The target is polymerase delta-interacting protein 2 from Platyhelminthes, possibly a single domain of it: MTEGIRTTTVPFFMGRRLVVGERPEKYIRYWRYLIRLENLSSERVQLRERFWKVFSITGSLESVRGKGVVGMQPILAEDSPIFQYHSHVQVPVPWAHMWGSLRFERPNGSSFDVKIPSFPLCDRAYWSGNGNKPKEKVK

The starting design is a minibinder of 80 residues: NNDEWYEMALLIVREYLKRKGIDISLEISDDGSYYTIKSGDKTKIFRKPADAIKYLIDYFEKNPSKLSGNFLEFLRFVLQ

Structure prediction before any mutation:
């Protein structure tokens, strides 16, 4: 919880698709994630910007920055304290983690960042047993 | 479920450390009940995945030249 904003994140695996023409065979994995934002304070705040990072098994780190979420800059106030949305992400690896922050703006123009803790983008179908034998080569 | 997410993070950690060939490694027991971290002559065993992650953070904070900032940033955000 950051500055009276409670966050909930739920990732959903949507499957993998073969990348045509790649050798060795490579897959893109598709994920949806639910973000729930709840303003537990009495202050009216507006979501302005998102920052995401995705760390993959290869050691690469990808960053995304943009205005709002899902084309919106929702206002969270005492009479409408909850905003929930789905979005999606694709990764060219079977295992990654994603995290980030959402920047909110107060009525006086000051801002603060709400942290989104790391959540997994890990396709367990490509680990045998307890993850000791990966079934797919990764660079 | 924080423990499940920590466990998945440690799968990534194990494979990443292996690929980089640095002098610290992570092993996960066959039944997934414990985590073994080996560095130099030292061996540490953890039953909770969060404790293994905390140990790695402390290790790389004390040895900053051994790893990219991307990996340490990832570890810190896993625990948040």
């Amino acid at each position: 919880m950051t500055e009276g904003i409670r966050t909930t994140t739920v990732p959903f695996f949507m499957g993998r698709r073969l990348v045509v023409g790649e050798r060795p065979e490579k897959y893109i994995r598709y994920w949806r994630y639910l973000i729930r934002l709840e303003n537990l304070s009495s202050e009216r705040v507006q979501l302005r910007e998102r920052f995401w990072k995705v760390f993959s098994i290869t050691g690469s780190l990808e960053s995304v920055r943009g205005k709002g979420v899902v084309g919106m800059q929702p206002i969270l106030a005492e009479d409408s304290p909850i905003f929930q949305y789905h979005s999606h992400v694709q990764v060219p690896v079977p295992w990654a983690h994603m995290w980030g922050s959402l920047r909110f703006e107060r009525p006086n123009g000051s801002s603060f960042d709400v942290k989104i803790p790391s959540f997994p983008l890990c396709d367990r179908a490509y680990w045998s047993g307890n993850g000791n034998k990966p079934k797919e080569k990764v660079k | 479920n924080n423990d499940e997410w920590y466990e998945m993070a440690l799968l990534i950690v194990r494979e990443y450390l292996k690929r980089k060939g640095i002098d610290i490694s992570l092993e996960i027991s066959d039944d997934g009940s414990y985590y073994t971290i080996k560095s130099g002559d030292k061996t540490k065993i953890f039953r909770k995945p969060a404790d293994a992650i905390k140990y790695l953070i402390d290790y790389f904070e004390k040895n900053p030249s051994k790893l990219s900032g991307n990996f340490l940033e990832f570890l810190r955000f896993v625990l948040q």

The site is built mainly from target strands, which present F55, W95, H97, W99 and P120, and is bordered by loops carrying I57, W127, G131 and V138. The binder meets it chiefly with helix 1, which includes W5 through R19, and helix 3, which includes N70 through F77. Every structure and binding effect described here comes from computation, not measurement. Each round alters the working design, meaning the best one so far.

The first round makes the replacement Y16→E in binder helix 1. The variant's predicted grip on the target is looser than before. The tyrosine lies against target F55, T58 and G59, whereas the glutamate variant cannot be placed reliably. A likely difficulty is that a carboxylate gives up water here without finding a compensating charge.

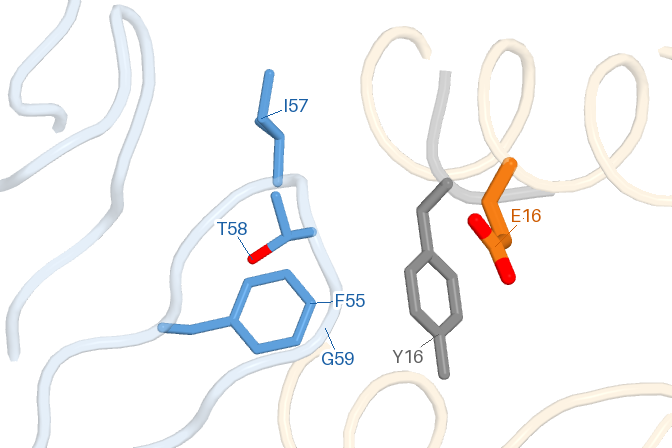
Y16→E beside target F55, I57, T58 and G59, with the old side chain gray, the new one orange and target residues blue. Only one of the repeated predictions is pictured each time, with dashes for its possible hydrogen bonds; a bond that most other predictions lack is treated as absent in the text.

Next comes E15→D, which is predicted to bind worse and is dropped. Binder E15 rests against target I57, and the variant has no dependable bound model. Aspartate keeps the charge but is one methylene shorter and less favorable in a helix, and either difference could matter.

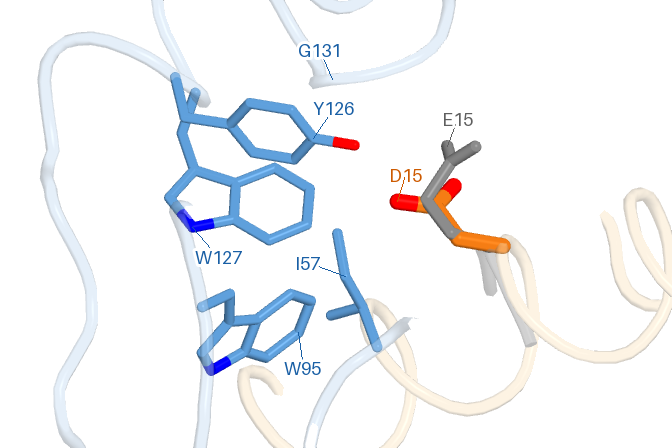
E15→D with target I57, W95, Y126, W127 and G131.

Built from the same working design, R14→N is computed to be neither appreciably stronger nor weaker. The arginine donates a hydrogen bond to the backbone of target G131, while asparagine makes no lasting contact. That bond seems dispensable in this setting, but with no gain, R14 stays.

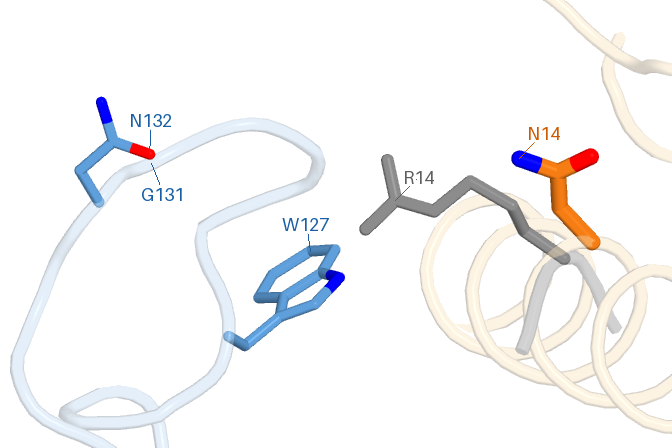
R14→N near target W127, G131 and N132.

Once I12→V is introduced, the design becomes a weaker binder in the prediction. Binder I12 sits amid target I57, W95, A96, H97 and C122, and with valine the binding mode becomes uncertain. The loss of just one carbon suggests that this largely nonpolar hollow needs to be well filled.

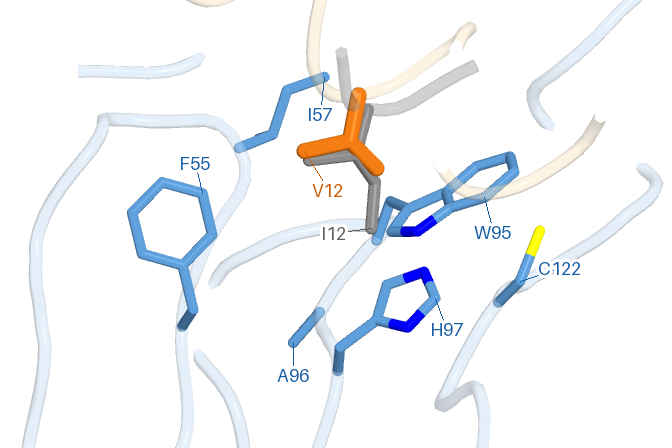
I12→V among target F55, I57, W95, A96, H97 and C122.

With E73→P in helix 3, predicted affinity decreases. The glutamate forms a salt bridge with target K53 and leans on W99, and no trustworthy complex emerges without it. Proline removes both the charge and a backbone NH used in helical hydrogen bonding, so the two effects cannot be separated.

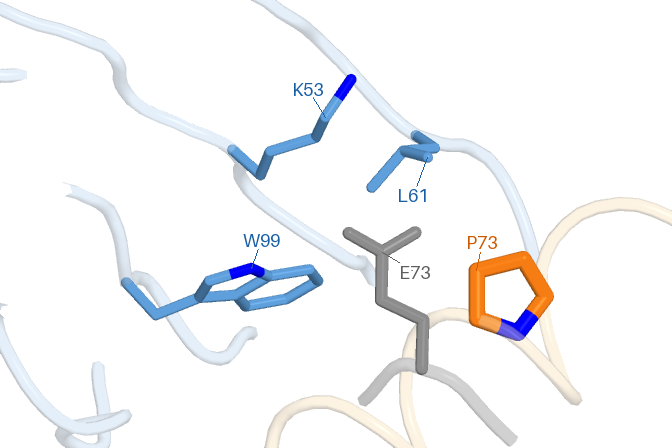
E73→P with target K53, L61 and W99.

The F77→N variant's modelled grip is tighter than before. Phenylalanine offers only nonpolar contact with target W99. Asparagine stays against that ring and adds a hydrogen bond to it, while the backbone at 77 now bonds to the backbone of target S118. A small polar residue apparently lets this part of helix 3 settle more closely. N77 enters the working design.

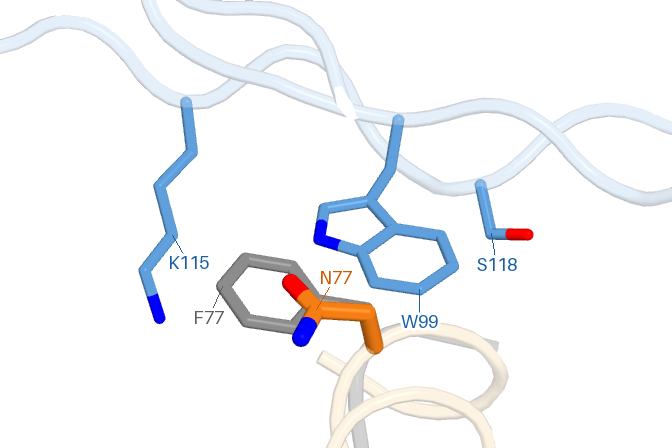
F77→N beside target W99, K115 and S118.

The following round pairs L11→F with E73→M, and the variant is predicted to bind worse. Binder L11 touches target W127, and phenylalanine extends that contact to W95, N130 and G131. Methionine still lies against target K53 and W99 but cannot form the salt bridge. Binder Q80 also gains a hydrogen bond to target K115. The lost charge pair may outweigh these additions, though neither replacement is tested alone. Both are discarded.

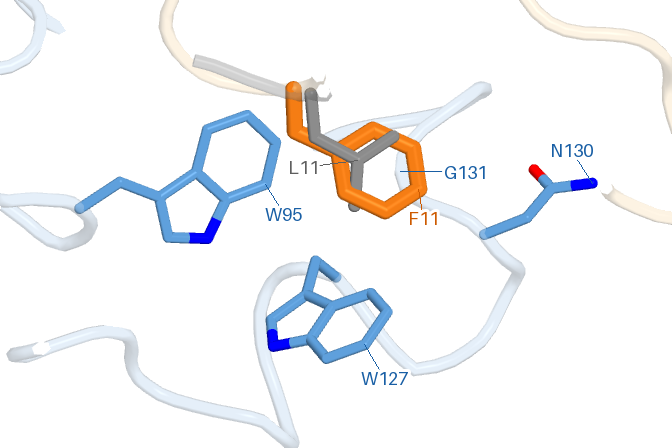
L11→F with target W95, W127, N130 and G131.

A9→H, back in helix 1, gives a far weaker binder by prediction. The alanine methyl sits against target H97, and the histidine variant finds no convincing placement. There is probably too little room between the helix and the strand for another ring.

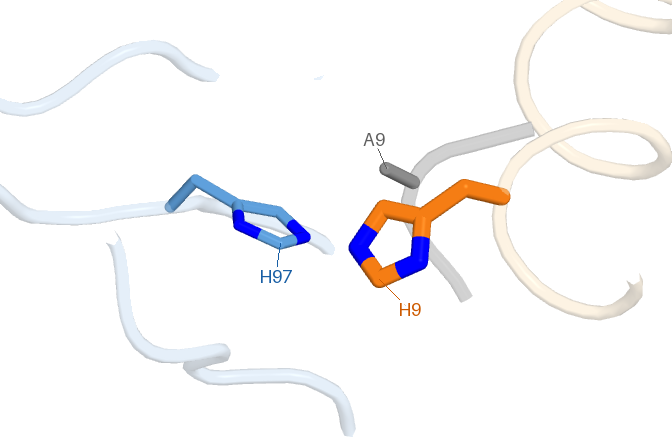
A9→H next to target H97.

Once E73→K is introduced, the computed binding is weaker. The salt bridge to target K53 disappears, the lysine only grazes L61 and W99, and binder W5 loses contact with target S118. A positive charge near K53 should be repulsive. Proline, methionine and lysine all lack the negative charge, and all appear in poorer variants, which points to a need for an acid here.

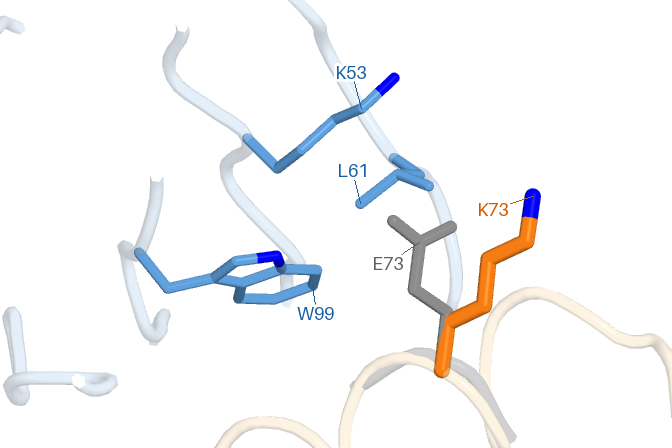
E73→K with target K53, L61 and W99.

With W5→F, expected affinity falls below that of the working design. Tryptophan spans target P11, S118, F119 and P120. Phenylalanine keeps S118 and P120 and picks up H97, but no longer reaches P11 or F119. This patch seems to suit the broader indole ring.

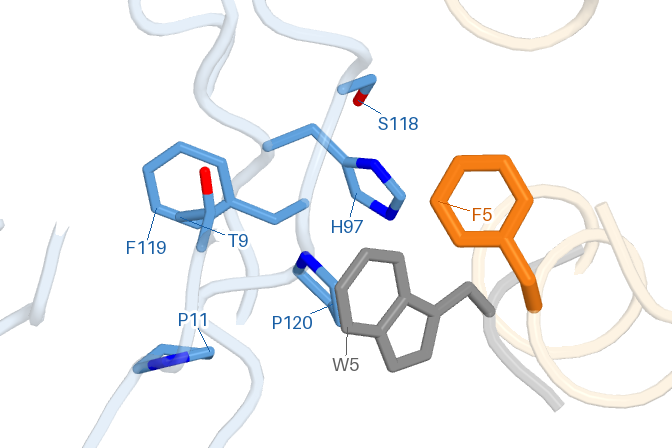
W5→F among target T9, P11, H97, S118, F119 and P120.

The N77→R variant's predicted hold is looser than before. Arginine remains against target W99 and bonds to the backbone of G100 and I116, while binder I12 gains contact with target C122. However, the hydrogen bond to W99 and the backbone link to S118 are gone. Since asparagine outperforms both phenylalanine and arginine, compactness may matter as well as polarity.

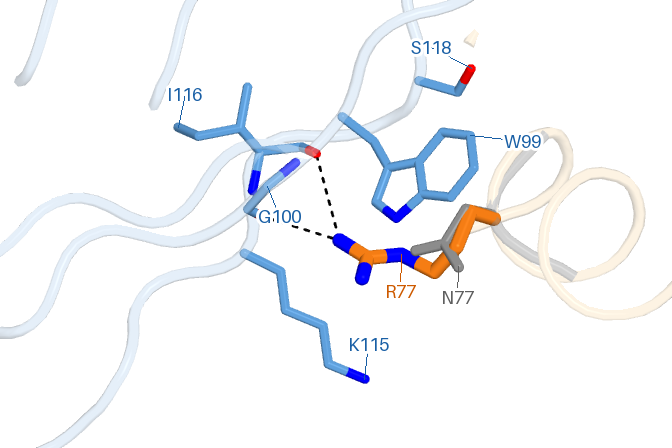
N77→R with target W99, G100, K115, I116 and S118.

M8→N and V78→L are made together, and the variant is predicted to bind better. Methionine at 8 touches target P120, C122 and R124, of which asparagine retains only P120. Position 78 has little contact either way, brushing H97 and S118 as valine and S118 as leucine. Elsewhere, binder W5 trades target S118 for T9, R19 gains contact with V138, and N70 bonds to the backbone of G59, while R14 loses its bonds to G131 and N132. These shifts suggest a small reseating of the binder, but do not show which replacement helps. Both are carried forward.

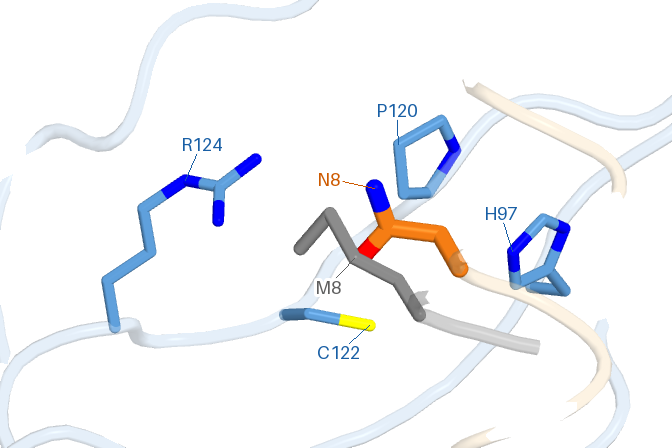
M8→N with target H97, P120, C122 and R124.

Built on this new working design, the combination of R19→G and L78→P is computed to be much the weaker binder. R19 lies against target I57 and V138 and bonds to the backbone of V138 and K139, whereas L78 only skims S118. The variant has no reliable bound arrangement. Glycine removes the arginine's contacts, and both new residues tend to destabilize helices, so either could be responsible.

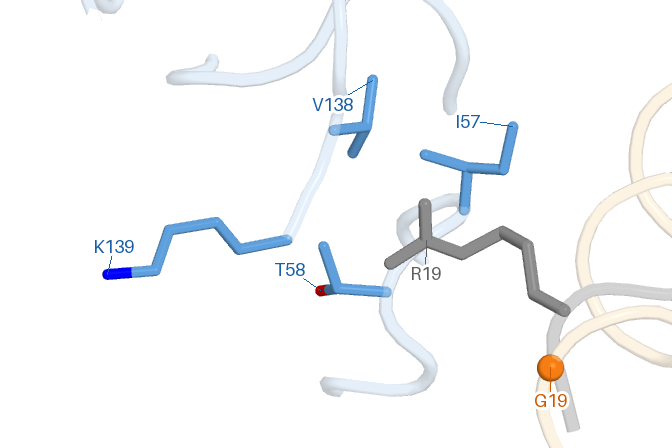
R19→G near target I57, T58, V138 and K139.

Once E15→A and F74→Y are introduced, the design becomes a far weaker binder in the model. Position 15 shifts its contact from target W95 to I57, and tyrosine keeps the phenylalanine's neighbors, F55, H97 and W99. Binder R19 loses contact with target V138, E73 loses L61, and W5 swaps T9 for S118. Such modest changes do not readily explain so large a drop. Burying the new hydroxyl may be costly, but the loss of E15 could also contribute.

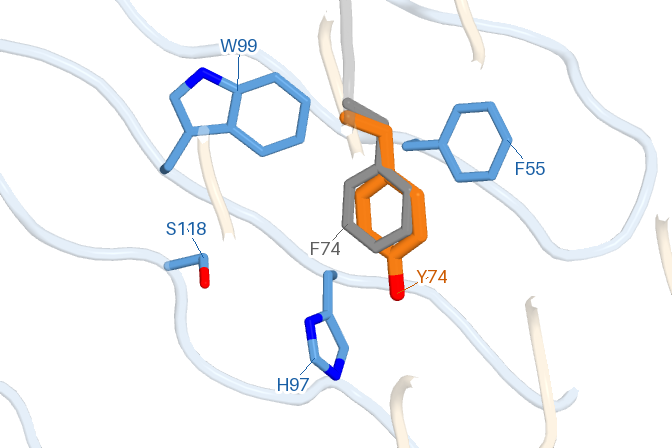
F74→Y among target F55, H97, W99 and S118.

With Y16→A, predicted affinity increases, and the replacement is kept. Tyrosine covers target F55, I57, T58 and G59. Alanine retains F55 and I57, and its backbone forms a hydrogen bond with that of I57. Binder I12 also reaches target S56 and R14 regains G131, although N8 and E15 lose contact with P120 and W95, respectively. A small side chain plausibly lets the helix approach the loop. The earlier glutamate result therefore seems to reflect what was added more than the ring that was removed.

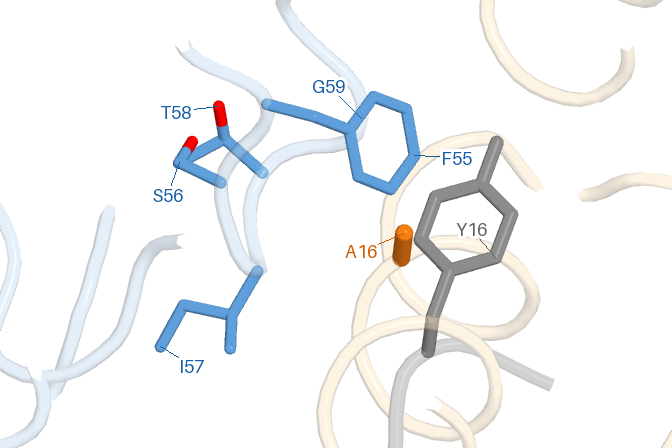
Y16→A beside target F55, S56, I57, T58 and G59.

The N8→D variant's modelled grip is about the same as before. In the working design, N8 now touches target W95 and hydrogen-bonds to H97. Aspartate keeps W95, adds C122 and exchanges the hydrogen bond for a salt bridge with R124. The new charge pair may merely offset the lost bond and the cost of shedding water. N8 stays.

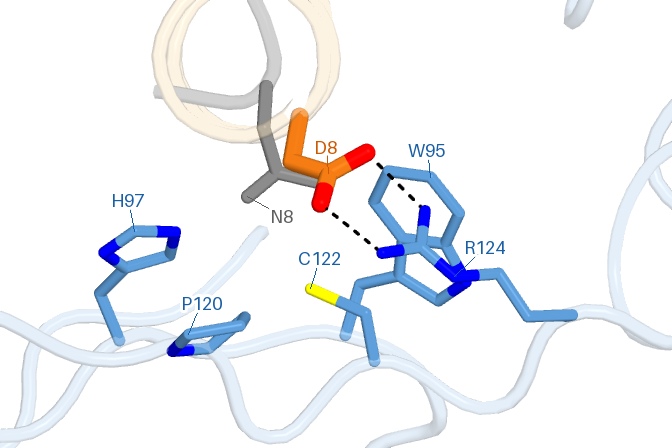
N8→D with target W95, H97, P120, C122 and R124.

R14→V follows, and is predicted to bind far worse. The arginine bonds to target N132 and the backbone of G131, while valine has no persistent partner, and contacts shift at binder L11, I12, E15, F71 and N77. Asparagine also gave up the loop contact, at little cost, so lost bonds are an incomplete explanation. A nonpolar, β-branched residue may suit this helical position poorly, or the altered working design may depend more on R14.

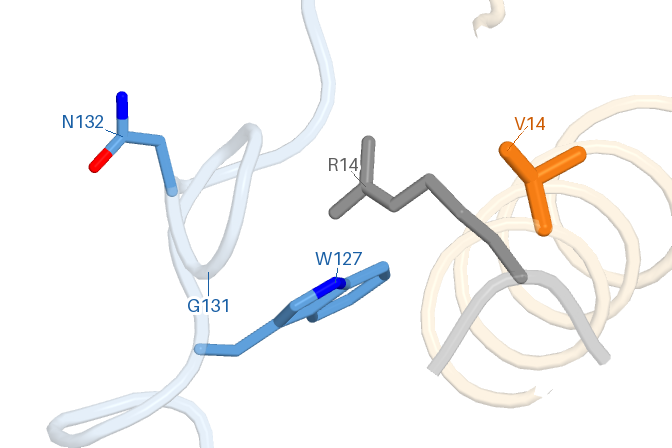
R14→V near target W127, G131 and N132.

The F74→S variant is, by computation, a much weaker binder than the working design. Binder F74 nestles among target F55, H97 and W99, and with serine no credible complex is obtained. A small hydroxyl side chain presumably leaves this aromatic cradle empty. Together with the tyrosine-containing variant, this suggests a preference for a wholly nonpolar ring.

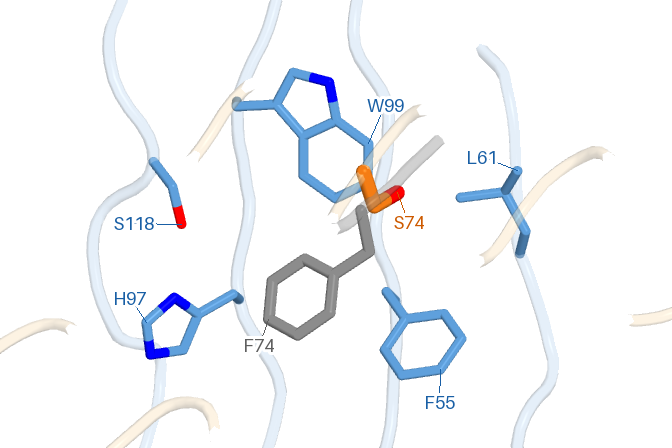
F74→S with target F55, L61, H97, W99 and S118, the variant overlaid on the earlier design's pose.

Once F71→A is introduced, the design becomes a tighter binder in the prediction, and the replacement is retained. Alanine touches target F55 just as phenylalanine does. Binder L67 gains contact with target G59 and L11 with W127, while A16 no longer rests against F55 or I57 and R19 leaves I57. The ring appears to be surplus bulk, whose removal may let helix 3 sit closer.

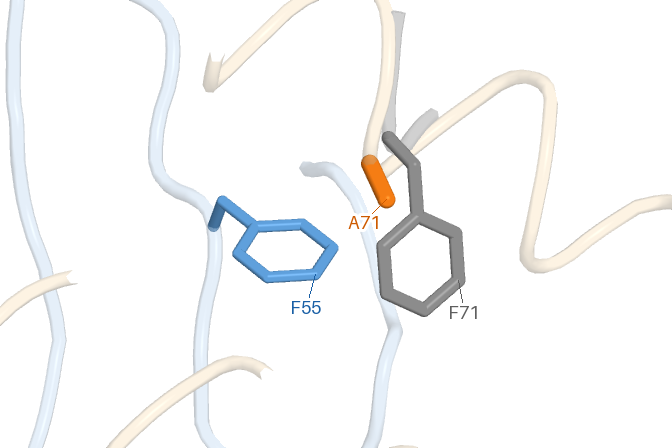
F71→A next to target F55.

The best design overall carries M8→N, Y16→A, F71→A, F77→N and V78→L. It is predicted to bind far better than the starting design, with a confidently modelled interface: NNDEWYENALLIVREALKRKGIDISLEISDDGSYYTIKSGDKTKIFRKPADAIKYLIDYFEKNPSKLSGNALEFLRNLLQ

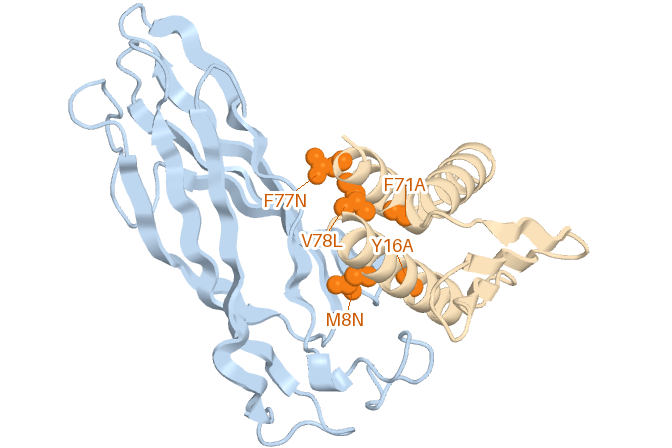
The whole final complex, with the target pale blue, the binder pale orange and side chains that differ from the start as orange spheres.

For this target, the predictions favor well-fitted nonpolar anchors with small residues around them. The binder's anchors are W5 over target F119 and P120, I12 among I57, W95 and H97, and F74 between F55, H97 and W99, and shrinking any of them is unfavorable. Alanine is preferred at binder positions 9, 16 and 71, where the surfaces appear to approach closely, and a compact asparagine at 77 beside target W99. Position 8 accepts asparagine or aspartate about equally.

Around this core, the predictions favor an acid at binder position 73 to pair with target K53, glutamate at 15, and a polar residue at 14, where arginine can reach the G131 loop. R19 is worth retaining for its bonds to V138 and K139, though its role is never isolated. The choices to avoid are bulk at 9, an acid at 16, valine at 14, lysine at 73, and probably a hydroxyl at 74 or proline and glycine within the contacting helices.